Shaping a minibinder around a strand edge and loops of a PilZ domain protein

This site posed a mixed chemical problem. An exposed strand offered backbone hydrogen bonds next to greasy side chains, while the neighbouring helix and loops presented charges and backbone polar groups. A binder had to cover the nonpolar part without leaving the polar groups buried and unpaired.

The target was a PilZ domain-containing protein from Pseudomonadota: MSQIDPNETQTMFKPVHRDRRALPRVTLSCPGKVILPGGDVVNVMIYDLSRDGLQIRCGKKAAHAINPSGKAVKDGAAPLEIQVLFYVPLDSGKGRVKAKGKLMYFSLIAPDIVTLGLKFKSISSSGVEHLRSVVKSALEAL

The starting minibinder was: MPSLEELEKESKRLRRRKVGTLKELEKNYKKLKKLLKEVETYMKEEGKSKKAKKLHKDVVKAVEFFEDLLKRNQ

Here is the predicted structure of the unmutated complex.
């Protein structure tokens, strides 16, 4: 369940300052969901959204539910794939983004807050356009 | 002996380190366990201030998190 007002979400978006190597990126903070293989849903927060990936922030129990095997990313096996669903603010309302990401890393940003770094494997066609639009809108608000 | 401030800084550094492989996970876990011993020694020798107790709790939680992950990867 989203606990963020779309208008409030727009005010939380903050563009990343220009990077010499890449296109502008935005740091986003919005609610999202991880859809588990059995269909159950885990509520999370989405951070550091770009065209290439995002970070998930969640509690220890949620992180365990998302990665119950504790699988590390680069042990010679295929990375764990995580399905995420979230809505980004657009001028016309909310844009639905459904994506599959590969788990690349994790960390413990606070004692009870886990971060999971995802690199996109696939994104819905409309999701790609929504991400492009939210980055453009965030940069224009500077 | 490290100061409390230095121990707090190391705790944040180790917790926030991005780990992606089993080898990185094991390495970071070992460093966190060493840090836990250093914090406990600090508290024994310098006292159990409010900040020291909080740091100890934070490091224990981090050790437990990485230990659980390591056990699941065995």
């Amino acid at each position: 369940m989203s606990q963020i007002d779309p208008n409030e979400t727009q005010t939380m978006f903050k563009p990343v300052h220009r990077d010499r190597r890449a296109l502008p990126r935005v740091t986003l903070s919005c609610p999202g969901k991880v859809i588990l293989p059995g269909g159950d849903v885990v509520n999370v927060m989405i951070y550091d959204l770009s065209r290439d990936g995002l970070q998930i922030r969640c509690g220890k129990k949620a992180a365990h539910a998302i990665n119950p095997s504790g699988k590390a990313v680069k042990d010679g096996a295929a990375p764990l794939e995580i399905q995420v669903l979230f809505y980004v603010p657009l001028d016309s309302g909310k844009g639905r983004v459904k994506a599959k990401g590969k788990l690349m890393y994790f960390s413990l940003i606070a004692p009870d807050i886990v971060t999971l770094g995802l690199k996109f494997k696939s994104i819905s066609s409309s999701g790609v356009e929504h991400l492009r639009s939210v980055v453009k809108s965030a940069l224009e608000a500077l | 002996m490290p100061s409390l401030e230095e121990l707090e800084k190391e705790s944040k550094r180790l917790r926030r380190r991005k780990v992606g492989t089993l080898k990185e996970l094991e390495k970071n876990y070992k460093k966190l366990k060493k840090l836990l011993k250093e914090v406990e020694t600090y508290m024994k020798e310098e006292g159990k201030s409010k900040k020291a107790k909080k740091l100890h709790k934070d490091v224990v939680k981090a050790v437990e998190f990485f230990e659980d992950l390591l056990k699941r990867n065995q």

No affinity measurements back this account; the structures and outcomes alike were computed.

At the start, binder Arg15 and Val19 paired backbone to backbone with target Leu108 and Phe106. From the binder's third helix, Phe65 and Leu69 covered nonpolar surface, Lys61 formed a salt bridge with target Asp112, and Arg72 reached target His64 and the loop after it. Each step was made on the best design so far, called the template, and compared with it.

In the first step, R15K/R72I was predicted to weaken binding greatly. No reliable pose emerged, so only the old contacts could be read. Binder Arg15, in the first helix, had rested on target Leu108, and Arg72 had hydrogen-bonded to target His64 and the backbone of Asn67 and Pro68. Isoleucine cannot make those side-chain bonds, but either swap could have been responsible.

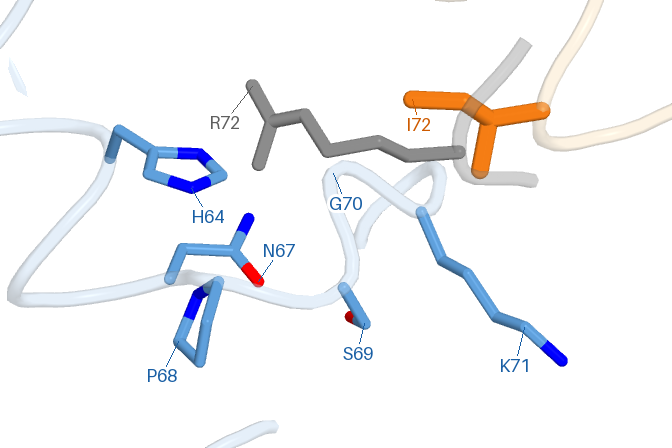
R72I beside target His64 and Asn67 to Lys71, with the old side chain gray, the new one orange and target residues blue. Each close-up shows one of several predicted models, with close polar atoms joined by dashes; a bond that most other predictions lack is treated as absent in the text.

R16H/R72N seemed to hurt modelled binding. Binder His16 kept the arginine's packing and hydrogen bond at target Ile109, but Asn72 only grazed target His64 and the adjoining loop. Binder Lys61 also stopped packing against target Asp112. Asparagine was probably too short to put its polar groups to use, though the histidine could not be excluded as a cause.

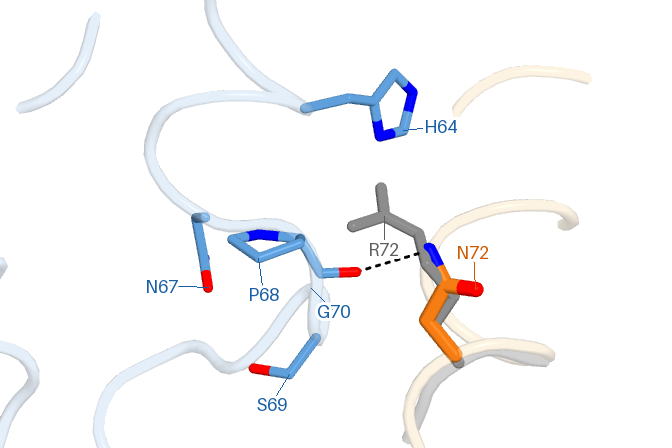
R72N with target His64 and Asn67 to Gly70.

In terms of predicted binding, A62W/N73T made the binder far inferior to the template. The complex could not be modelled with confidence. In the third helix, binder Ala62 had just brushed target Leu108, and Asn73 had hydrogen-bonded to the backbone of target Gly70. Tryptophan may have overfilled the gap, or the shorter threonine may have missed that bond.

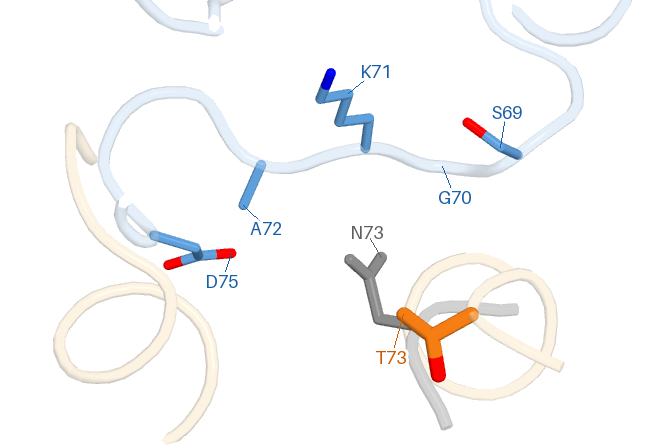
N73T, overlaid on the earlier pose, with target Ser69 to Ala72 and Asp75.

Engineered into the template, S11D/R72L tightened computed binding, and both swaps were carried forward. Binder position 11, in the first helix, had no lasting target contact before or after. Leu72 gave up the arginine's hydrogen bonds but still packed against target Ser69 and Gly70. Binder Arg15 traded its backbone bond with target Leu108 for one to the backbone of Ala110, adding packing on Ile109 and Pro111. Binder Arg16 lost its bond to target Ile109, and Lys61 its packing on Asp112. The contacts did not clearly explain the gain or assign it to either swap.

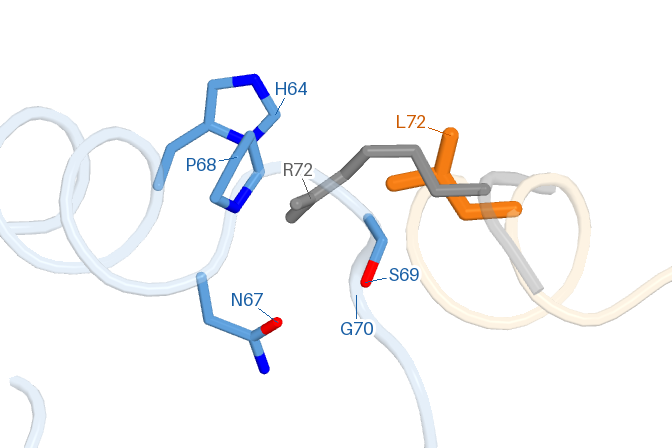
R72L with target His64 and Asn67 to Gly70.

L69V was predicted to weaken binding. Valine still touched target Phe106 from the third helix, as leucine had, but the binder's loop lost backbone bonds from Arg17 to target Ser107 and from Gly20 to target Val73 and Lys74. The shorter, beta-branched side chain, which also suits helices less well, may have altered how the binder sat.

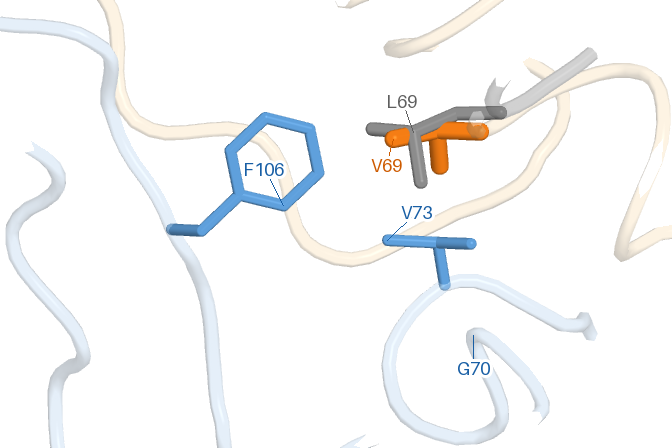
L69V with target Gly70, Val73 and Phe106.

R17M seemed not to matter for predicted binding, and the template stayed as it was. This binder loop residue bonded to target Ser107 through its backbone, which methionine did equally, so the charge was probably dispensable. Binder Arg15 lost its packing on target Pro111 without evident cost.

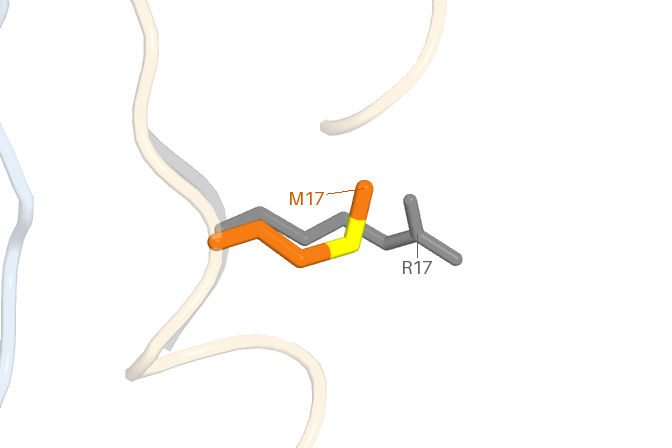
R17M, with no target residue near enough to be drawn.

For expected binding, R15Y/V19M left the binder far behind the template. The model found no dependable arrangement. Binder Arg15 had lain along target Leu108 to Pro111, and Val19 had both paired with and packed against target Phe106. A rigid ring may have followed that surface poorly, or methionine may have disturbed the strand-like pairing.

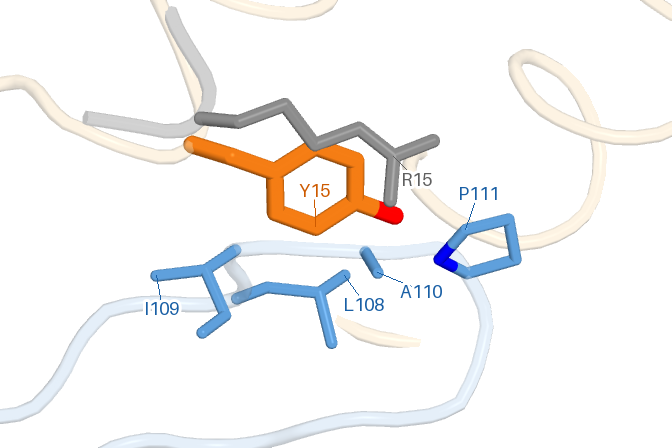
R15Y, overlaid on the earlier pose, with target Leu108 to Pro111.

Built into the template, K23M/K61F loosened modelled binding sharply. Binder position 23, in the second helix, made no steady target contact either way. Phe61 packed on target Lys60 and Asp112, which the lysine had only skimmed. Binder Asp68 gained a salt bridge to target Lys60 and Arg15 regained its backbone bond with Leu108, while binder Arg17 lost its bond to target Ser107 and Thr21 its packing on Lys74. An aromatic ring between charged groups was plausibly a poor match, although its effect was not isolated.

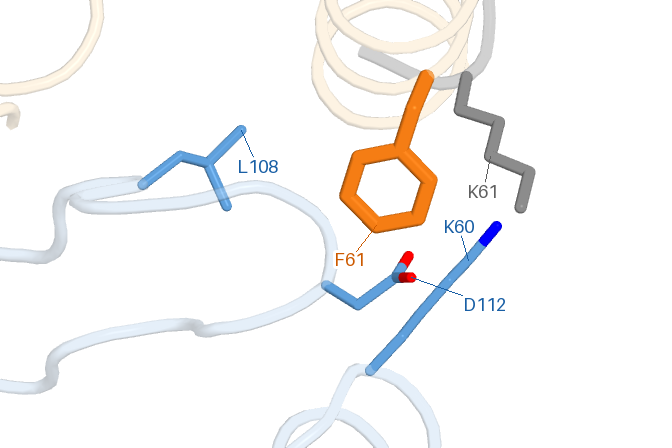
K61F with target Lys60, Leu108 and Asp112.

R15P/F65Y was computed to weaken binding severely. No trustworthy pose remained. Binder Phe65 had nestled among target Lys60, Phe106, Leu108 and Val114, where a tyrosine hydroxyl might have found no partner. Proline at binder position 15 could also have distorted the helix, besides removing arginine's long reach.

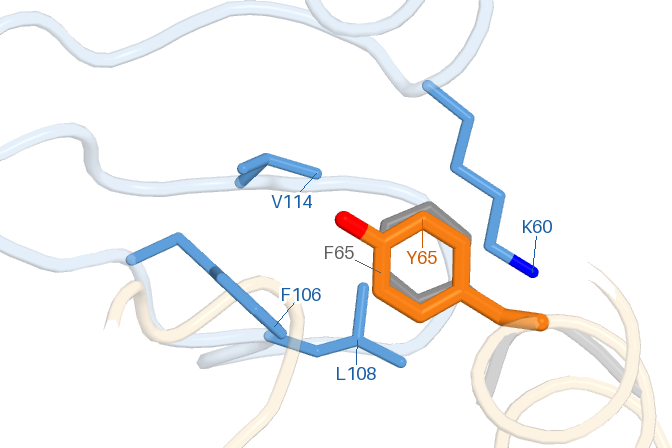
F65Y, overlaid on the earlier pose, with target Lys60, Phe106, Leu108 and Val114.

R15L/F65W appeared to hurt predicted binding. Binder Leu15 paired with the backbone of target Leu108 and packed on Leu108 and Ala110, but no longer reached Ile109 or Pro111. Trp65 picked up target Ala63 and lost Phe106. Elsewhere, binder Lys61 gained packing on target Pro111, Phe66 left Leu108, and Arg17 lost its bond to Ser107. The larger ring seemed to fit only by shifting, though the leucine may have shared the cost.

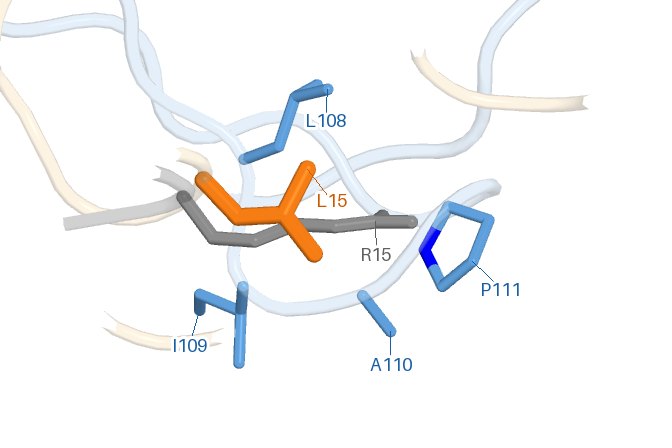
R15L with target Leu108 to Pro111.

In predicted binding, R15K/F65L made the binder much poorer than the template. There was no confident complex to inspect. Lysine kept the charge of binder Arg15 without its flat guanidinium group, and leucine kept the greasiness of Phe65 with less surface to offer target Phe106, Leu108 and Val114. Keeping the broad chemical class at both positions was apparently not enough.

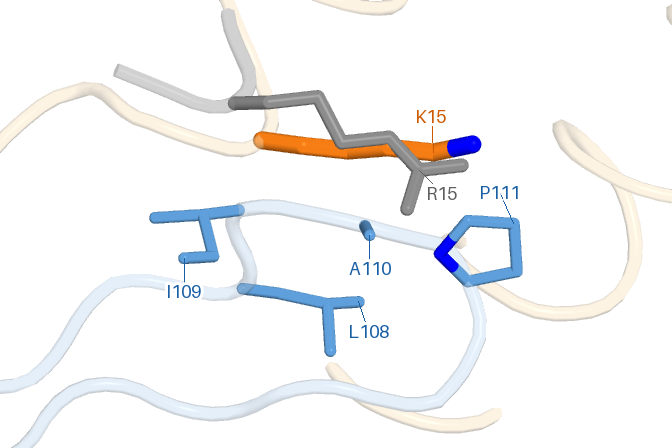
R15K, overlaid on the earlier pose, with target Leu108 to Pro111.

Introduced into the template, R17S/V19L greatly loosened computed binding. Yet binder Ser17 kept the backbone bond to target Ser107, and Leu19 kept both pairing and packing with Phe106, so the contacts gave no explanation. Valine's preference for an extended backbone might have mattered, but serine could also have changed the loop.

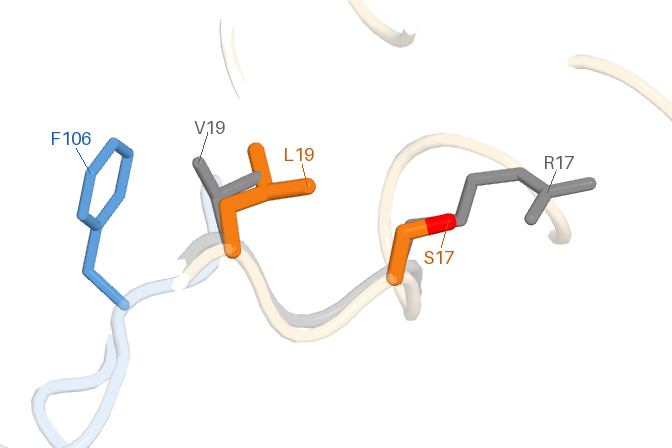
V19L and R17S with target Phe106.

F65R/L72E was expected to weaken binding by a wide margin. The binder could not be placed reliably. Both swaps put charges where nonpolar side chains had packed, binder position 65 in the largely greasy patch beside target Lys60, and position 72 against target Ser69 and Gly70. Stripping water from either charge would probably have been costly.

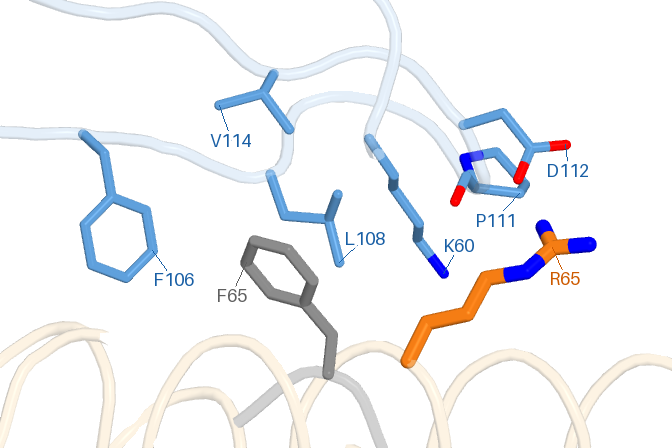
F65R, overlaid on the earlier pose, with target Lys60, Phe106, Leu108, Pro111, Asp112 and Val114.

V19F/L22F looked very harmful to modelled binding. It yielded no convincing pose. Binder Val19 had sat against target Phe106, and Leu22, in the second helix, had made a backbone bond to target Asp75. One or both rings may have crowded these close backbone approaches.

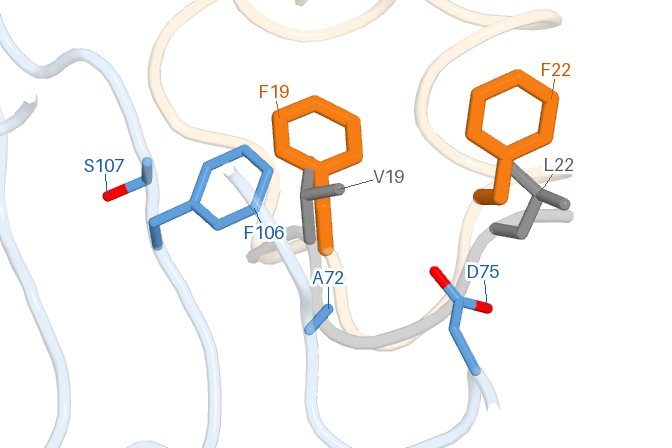
V19F and L22F with target Ala72, Asp75, Phe106 and Ser107.

Judged on predicted binding, R15M/R16T was far inferior to the template. Its pose was unresolved. Binder Arg16 had only brushed target Ser107, whereas Arg15 had packed widely and bonded to the backbone of Ala110. Methionine lacks arginine's hydrogen-bond donors, and threonine may have unsettled the end of the first helix.

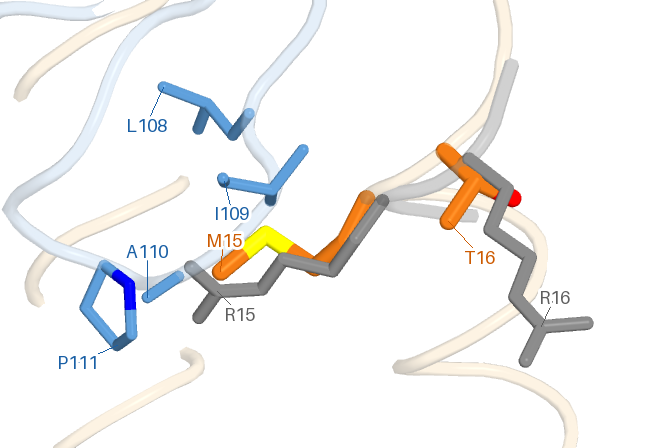
R15M and R16T with target Leu108 to Pro111.

Added to the template, F66Y/L72R tightened predicted binding, and both swaps were kept. In the third helix, binder Tyr66 stayed on target Phe106 but left Leu108. The restored Arg72 again hydrogen-bonded to target His64 and the backbone of Asn67 and Pro68. Binder Arg15 lost its bond to target Ala110 and its packing on Pro111, and Leu22 its bond to Asp75. Arginine's donors suited that loop, but leucine had been part of an earlier gain, so arginine alone could not be credited.

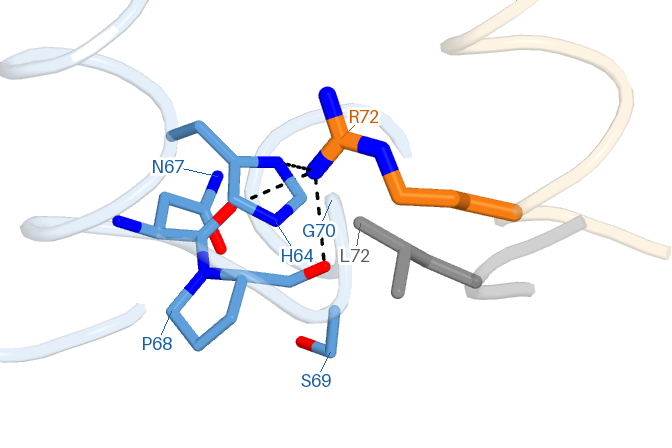
L72R with target His64 and Asn67 to Gly70.

A62T was predicted to strengthen binding, and it joined the template. Binder Thr62 packed against target Leu108, which alanine had scarcely reached. Binder Arg15 regained its backbone pairing with target Leu108 and its packing on Pro111, and exchanged packing on Ile109 for a bond to that residue's backbone. Binder Arg17 lost its bond to target Ser107. This lone swap suggested that a little extra volume filled a gap.

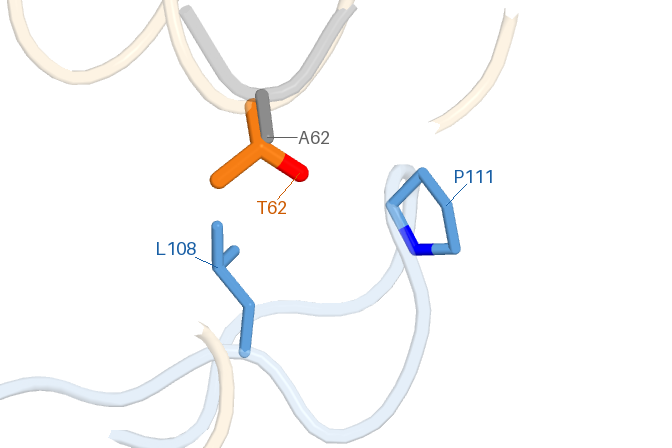
A62T with target Leu108 and Pro111.

That design was the overall best, with a confidently modelled interface and far better predicted binding than the start. It differed by S11D/A62T/F66Y: MPSLEELEKEDKRLRRRKVGTLKELEKNYKKLKKLLKEVETYMKEEGKSKKAKKLHKDVVKTVEFYEDLLKRNQ

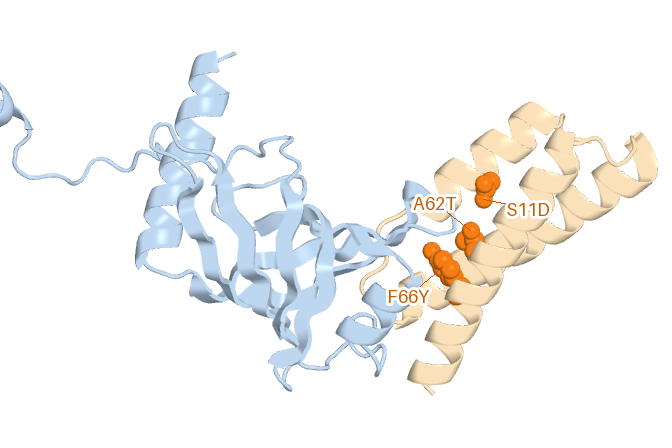
The whole final complex, with the target pale blue, the binder pale orange and side chains that differ from the start as orange spheres.

Overall, the predictions favored closely fitted cover for target Phe106 and Leu108. That meant phenylalanine at binder position 65, leucine over valine at 69, an aromatic ring at 66 and threonine over alanine at 62. Along the target strand, they favored binder Arg15 and Val19 for backbone pairing and packing. Every variant replacing Arg15, Val19 or Phe65 fared worse, although each carried a second swap.

Around that core, the favored design used binder Lys61 against target Asp112, Arg72 against His64 and its loop, and Asn73 against the Gly70 backbone. Leucine was also workable at binder position 72, position 17 tolerated methionine, and the contribution of Asp11 stayed unclear. With the same caution about paired swaps, the predictions argued against bulky rings at binder positions 19, 61 and 62, and against charge or a different size at 65.